# A nanobody against a putative restriction endonuclease domain

A leucine on a β-strand stood out at this site, a hydrophobic foothold beside a loop carrying acidic side chains. It belonged to the target, a putative restriction endonuclease domain-containing protein, and the binder was a nanobody. All structures and effects described here came from computation, not from experiment.

Target sequence: MALPQKQVYTSEDYWNLPDGQRAELIDGKLYAMAPPYRIHQELVGELYSTIHNYIHLKNGFCKVYPAPFAVNLTANDKTWVEPDISVICDKSKLSDRGCEGAPDWIIEIVSPGSSRMDYSVKLFKYRTAGVREYWIVNPLKKVVQTYSFEGEEDSNAFLFDEEIPVHIFDGLTIKISELLQ

Starting nanobody: QVQLVESGGGSVQAGGSLRLSCAASGRTSSIKAMAWFRQAPGKERENVAVIGWKDGYTYYAESVKGRFTISRDNAKNTVYLQMNSLKPEDTAVYYCAALVLSSRSPRSSRLYLYWGQGTQVTVSS

Numbering is sequential along each chain, not by an antibody scheme. That leucine, target L159, initially lay against S105, S108 and L111 of the binder's CDR3. Each candidate was made from, and compared with, the best design so far, called the parent.

## K32Y + S102E

Introducing K32Y + S102E brought a large decline in predicted binding, with no reliable placement on the target. Binder K32, in CDR1, had made no steady contact, whereas S102 had paired its backbone with target S155 and A157. A glutamate there may have been repelled by nearby target D154, although the tyrosine could also have contributed.

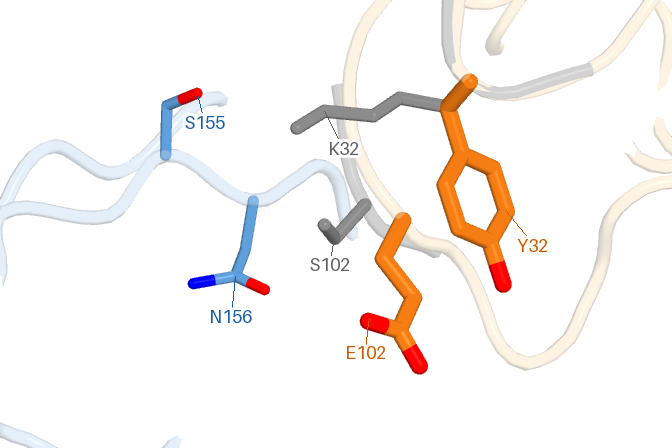
S102E and K32Y overlaid on the parent's pose near target S155 and N156, with old side chains gray, new ones orange and target residues blue. These views use one predicted model apiece and draw its polar contacts as dashes; the discussion ignores those that don't recur across predictions.

## L101N + S108V + R110Y

The verdict on L101N + S108V + R110Y was sharply reduced predicted binding. Binder L101 had rested on a patch formed by target Q145, Y147, S155, N156 and A157, while S108 touched L159 and R110 hydrogen-bonded to the K141 backbone. Asparagine plausibly offered the patch too little nonpolar surface, but no dependable complex emerged to show which replacement mattered.

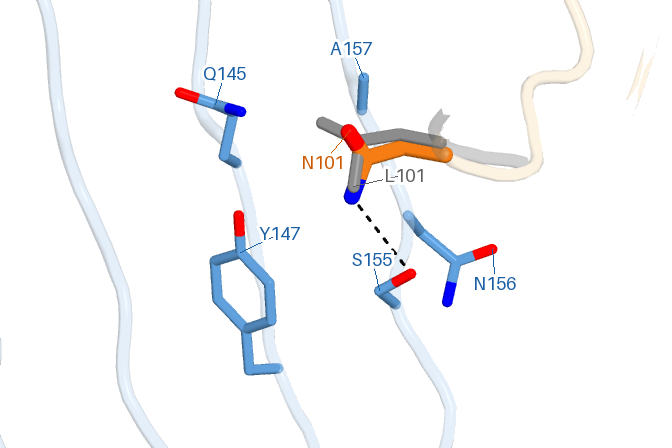
L101N beside target Q145, Y147, S155, N156 and A157.

## S103N + S105D + S108A

Next came S103N + S105D + S108A, which badly hurt predicted binding and left the orientation uncertain. Binder S103 had only grazed target A157, S105 and S108 had leaned on L159, and S105 had hydrogen-bonded to E162. I would suspect the aspartate, which replaced that donor with a negative charge facing an acidic loop.

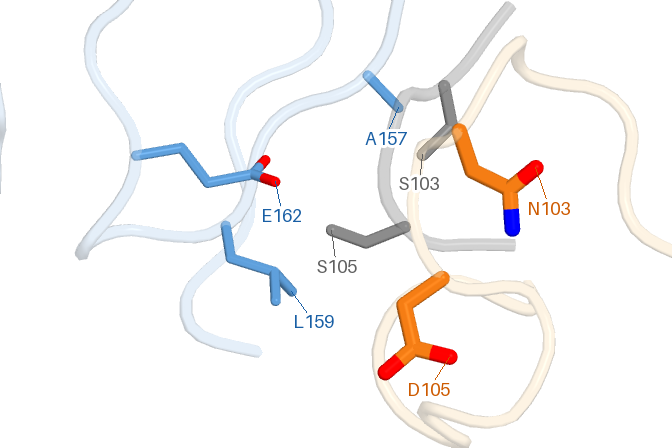
S103N and S105D near target A157, L159 and E162.

## S102Q + R104I

With S102Q + R104I, predicted binding fell steeply and the nanobody found no convincing position. Isoleucine could not reproduce the side-chain hydrogen bond from binder R104 to the backbone of target E163. Glutamine may also have been too long for position 102, where the backbones paired closely.

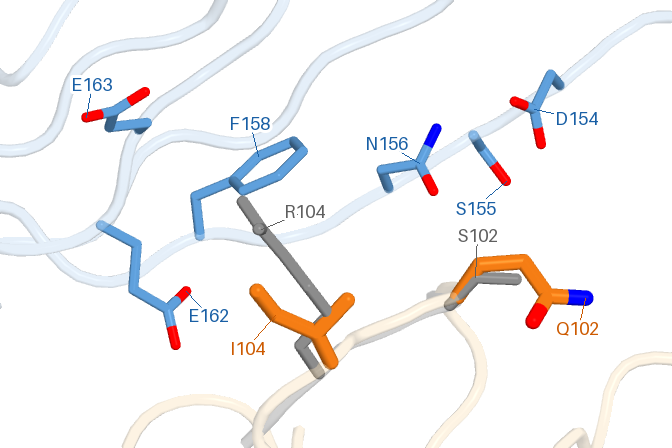
S102Q and R104I among target D154, S155, N156, F158, E162 and E163.

## L101H + R110F

The computed verdict on L101H + R110F was much weaker binding, without a trustworthy complex. Histidine put a polar ring where leucine had covered the patch around target Y147, and phenylalanine removed the donor to the target's K141 backbone. Either could have been responsible, and the starting design remained the parent.

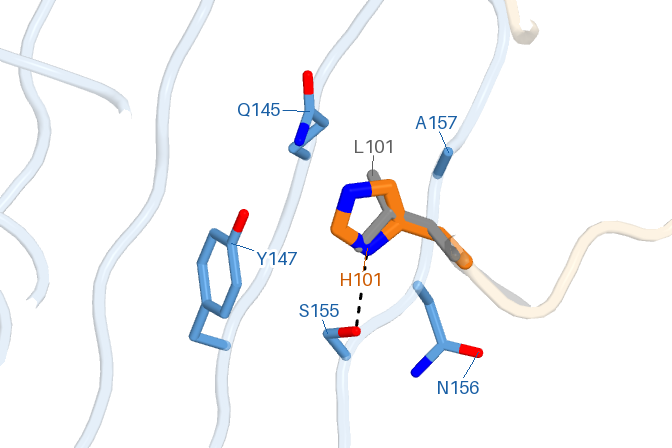
L101H against target Q145, Y147, S155, N156 and A157.

## S102N + S105R + L113N

Consider S102N + S105R + L113N: it helped predicted binding, and this candidate became the parent. Binder N102 kept the backbone pairing with target S155 and A157, added hydrogen bonds to D154 and the S155 backbone, and leaned on N156. R105 gave up serine's hydrogen bond to target E162 but lay along L159 and E162 and formed a salt bridge with D161. N113 hydrogen-bonded to target K141, where leucine had merely brushed Q145.

Arginine seemed well suited here, with an aliphatic stem for the leucine and a charged tip for the acidic loop. Still, the gain belonged to the replacements as a set.

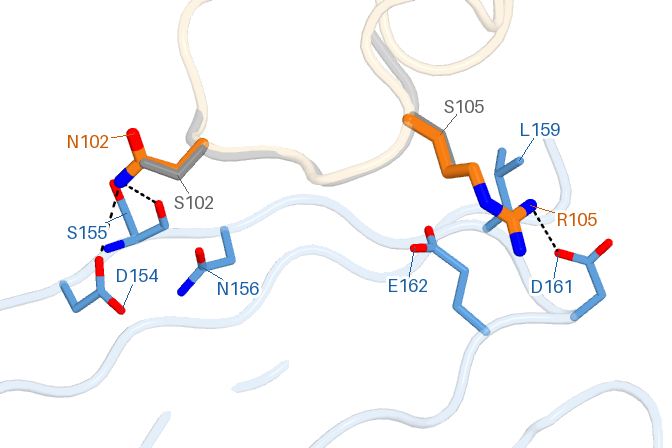
S102N and S105R with target D154, S155, N156, L159, D161 and E162.

## R104K + R110A

Introducing R104K + R110A gave no appreciable shift in predicted binding, so the parent stayed. In that parent, binder R104 formed a salt bridge with target E162 and a hydrogen bond to the E163 backbone, whereas lysine scarcely reached E162. R110 had only skimmed target K141, K142, V143 and L159, and alanine did much the same without K142. Neither arginine appeared essential here, though lysine did preserve the charge at 104.

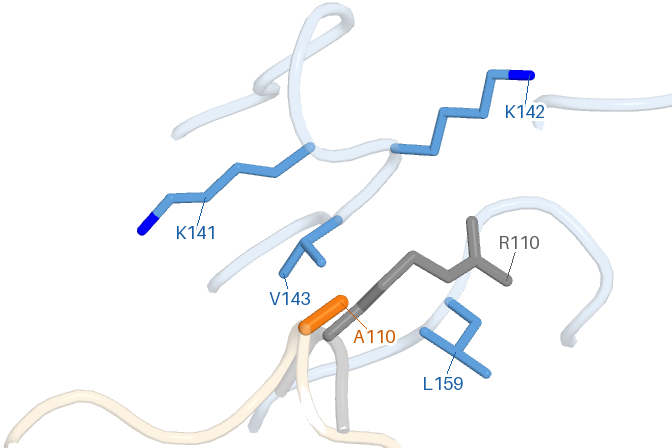
R110A near target K141, K142, V143 and L159.

## L101R + R104E

The verdict on L101R + R104E was reduced predicted binding. Binder R101 still lay on target Q145, S155, N156 and A157, but met Y147 through a hydrogen bond instead of packing. E104 lost the salt bridge to target E162 and the bond to the E163 backbone. Since lysine had shed those contacts harmlessly, the likelier costs were the reversed charge at 104 or a charge on the patch at 101.

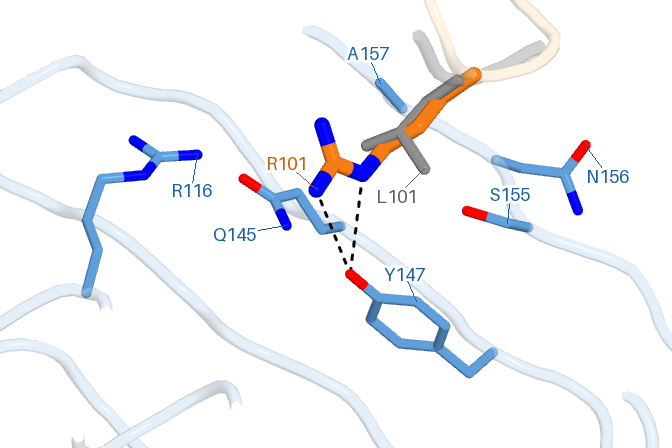
L101R with target R116, Q145, Y147, S155, N156 and A157.

## N102T + S108F

Now take N102T + S108F, which hurt predicted binding severely and yielded no credible arrangement. Threonine lacked the amide with which binder N102 had presumably reached target D154, and it branched right beside the paired backbones. Phenylalanine, meanwhile, may have crowded the spot where binder S108 met target L159.

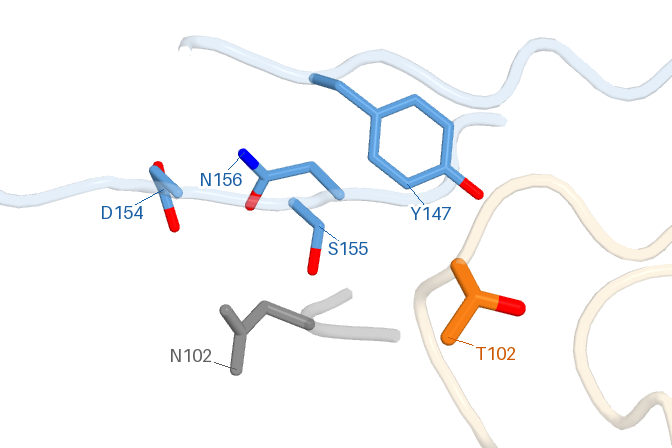
N102T overlaid on the parent's pose near target Y147, D154, S155 and N156.

## S103D + L111P

Introducing S103D + L111P produced a large drop in predicted binding, and the placement became unreliable. Binder L111 had covered target V143, A157 and L159, the site's most hydrophobic stretch. Proline probably covered less of it while constraining the loop, and aspartate added negative charge at a position that had hardly touched target A157.

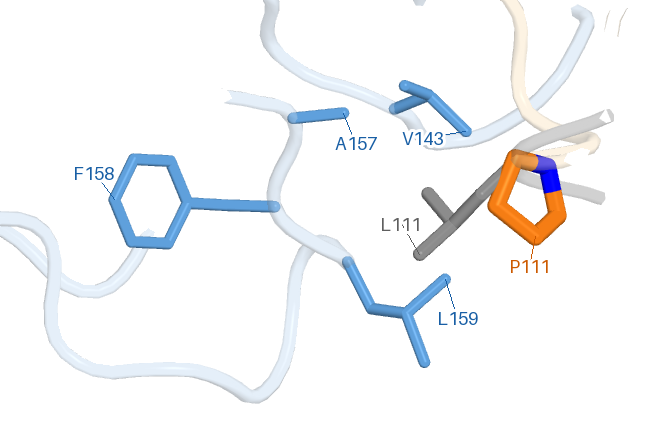
L111P overlaid on the parent's pose near target V143, A157, F158 and L159.

## L101I + R104G

For L101I + R104G, the verdict was far weaker predicted binding, with no settled complex. Isoleucine kept leucine's hydrophobicity but branched closer to the backbone, perhaps fitting the patch around target Y147 poorly. Glycine removed the positive charge facing target E162 and may have loosened CDR3.

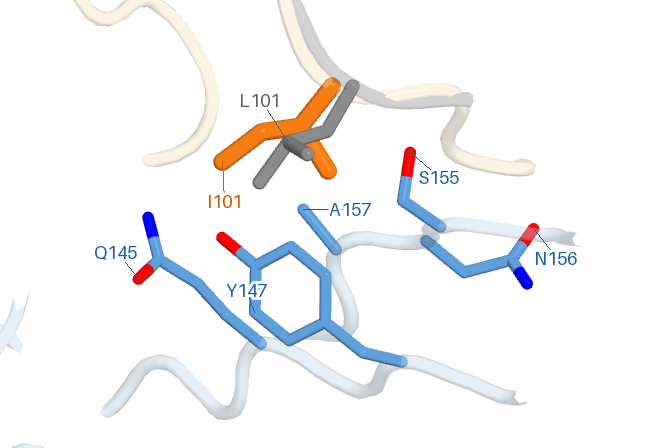
L101I overlaid on the parent's pose near target Q145, Y147, S155, N156 and A157.

## Y57S + L101F

Turning to Y57S + L101F, the pair helped predicted binding and was carried forward. Binder F101 rested on the same target residues as leucine had, Q145, Y147, S155, N156 and A157, although neighbouring N102 stopped leaning on N156. A flat, nonpolar ring plausibly covered this patch more fully. Position 57, in CDR2, made no steady contact before or after, but an indirect contribution could not be excluded.

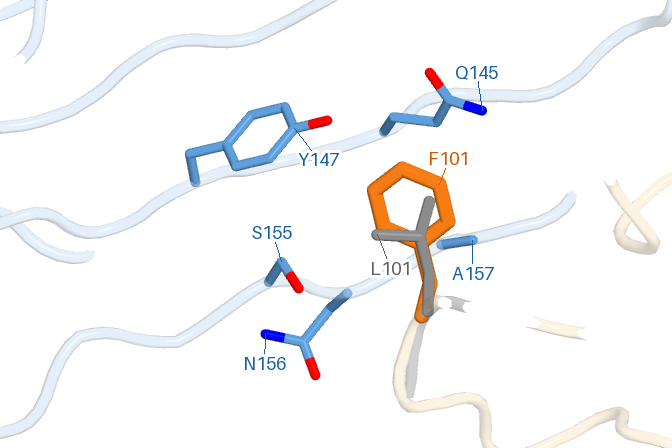
L101F against target Q145, Y147, S155, N156 and A157.

## S108I + R110Y

With S108I + R110Y came a steep decline in predicted binding and no dependable docking. In this parent, binder R110 hydrogen-bonded to the target's K141 backbone and, like S108, lay against L159. Because alanine had been tolerated at 110, added bulk at either position seemed a likelier explanation than losing the arginine.

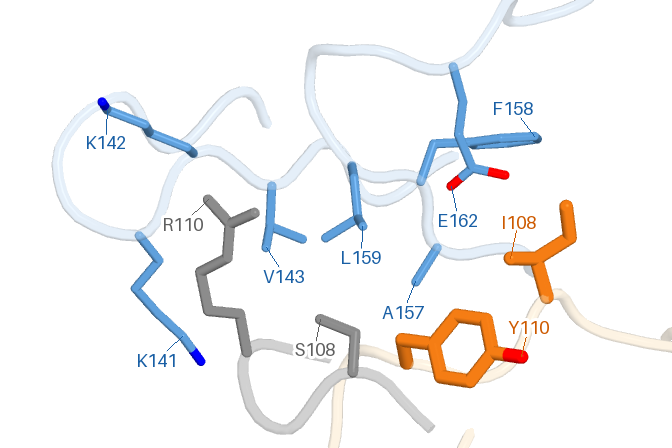
R110Y and S108I overlaid on the parent's pose near target K141, K142, V143, A157, F158, L159 and E162.

## S108G + L111S

The verdict on S108G + L111S was greatly reduced predicted binding, with the nanobody's position unresolved. Both replacements trimmed side chains that had touched target L159, and serine also withdrew the leucine from V143 and A157. The hydrophobic stretch was probably left poorly covered.

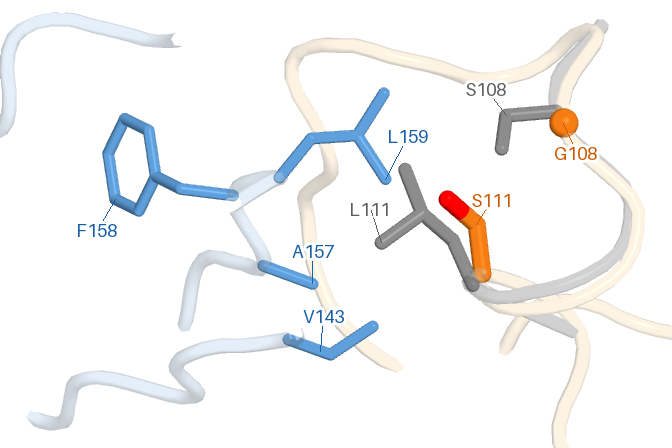
L111S and S108G overlaid on the parent's pose near target V143, A157, F158 and L159.

## A33T + S109D

Consider A33T + S109D, which helped predicted binding and was kept. Neither binder position, 33 in CDR1 nor 109 in CDR3, touched the target steadily before or after, so the contacts did not explain the gain.

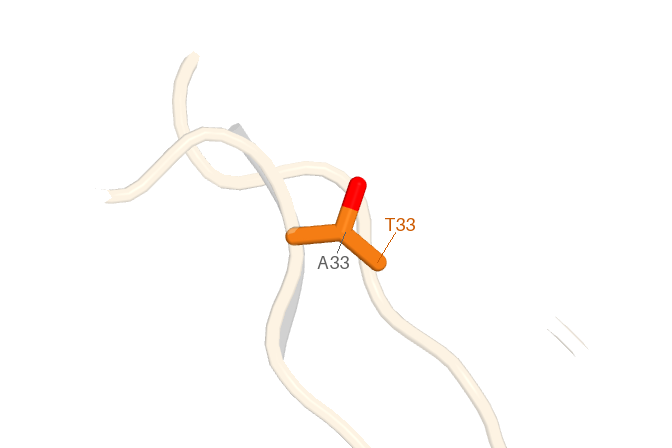
A33T, with no target residue close enough to be drawn.

## The resulting design

The best design combined A33T + Y57S + L101F + S102N + S105R + S109D + L113N. It was predicted to bind far better than the start, with a confidently modelled interface.

Final nanobody: QVQLVESGGGSVQAGGSLRLSCAASGRTSSIKTMAWFRQAPGKERENVAVIGWKDGSTYYAESVKGRFTISRDNAKNTVYLQMNSLKPEDTAVYYCAALVFNSRRPRSDRLYNYWGQGTQVTVSS

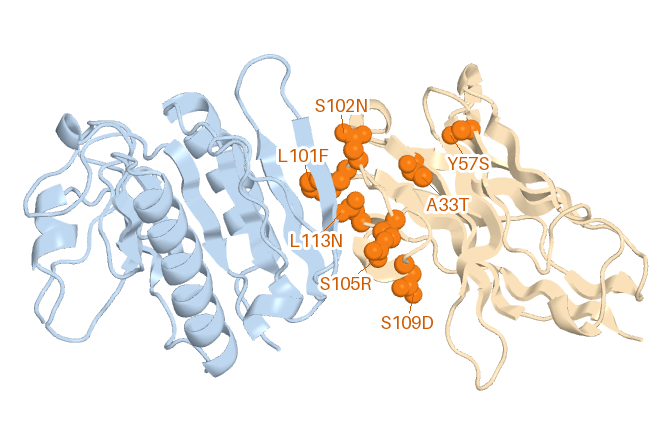
The whole final complex, with the target pale blue, the binder pale orange and side chains that differ from the start as orange spheres.

## What the predictions favored

CDR3 carried the interface. The predictions favored phenylalanine at binder 101 on the patch around target Y147, asparagine at 102 pairing with the strand and reaching D154, arginine at 105 spanning L159 and the acidic loop, and leucine at 111 over V143, A157 and L159. They also favored keeping serine at 103 and 108 and a positive charge at 104. Binder R110 bonded to the target's K141 backbone in the final model, though alanine had been tolerated.

Replacements always came in groups, so the warnings remain inferences. The predictions argued against polar or β-branched residues at 101, glutamate, glutamine or threonine at 102, acids at 103 to 105, aromatic rings at 110, and proline or serine at 111.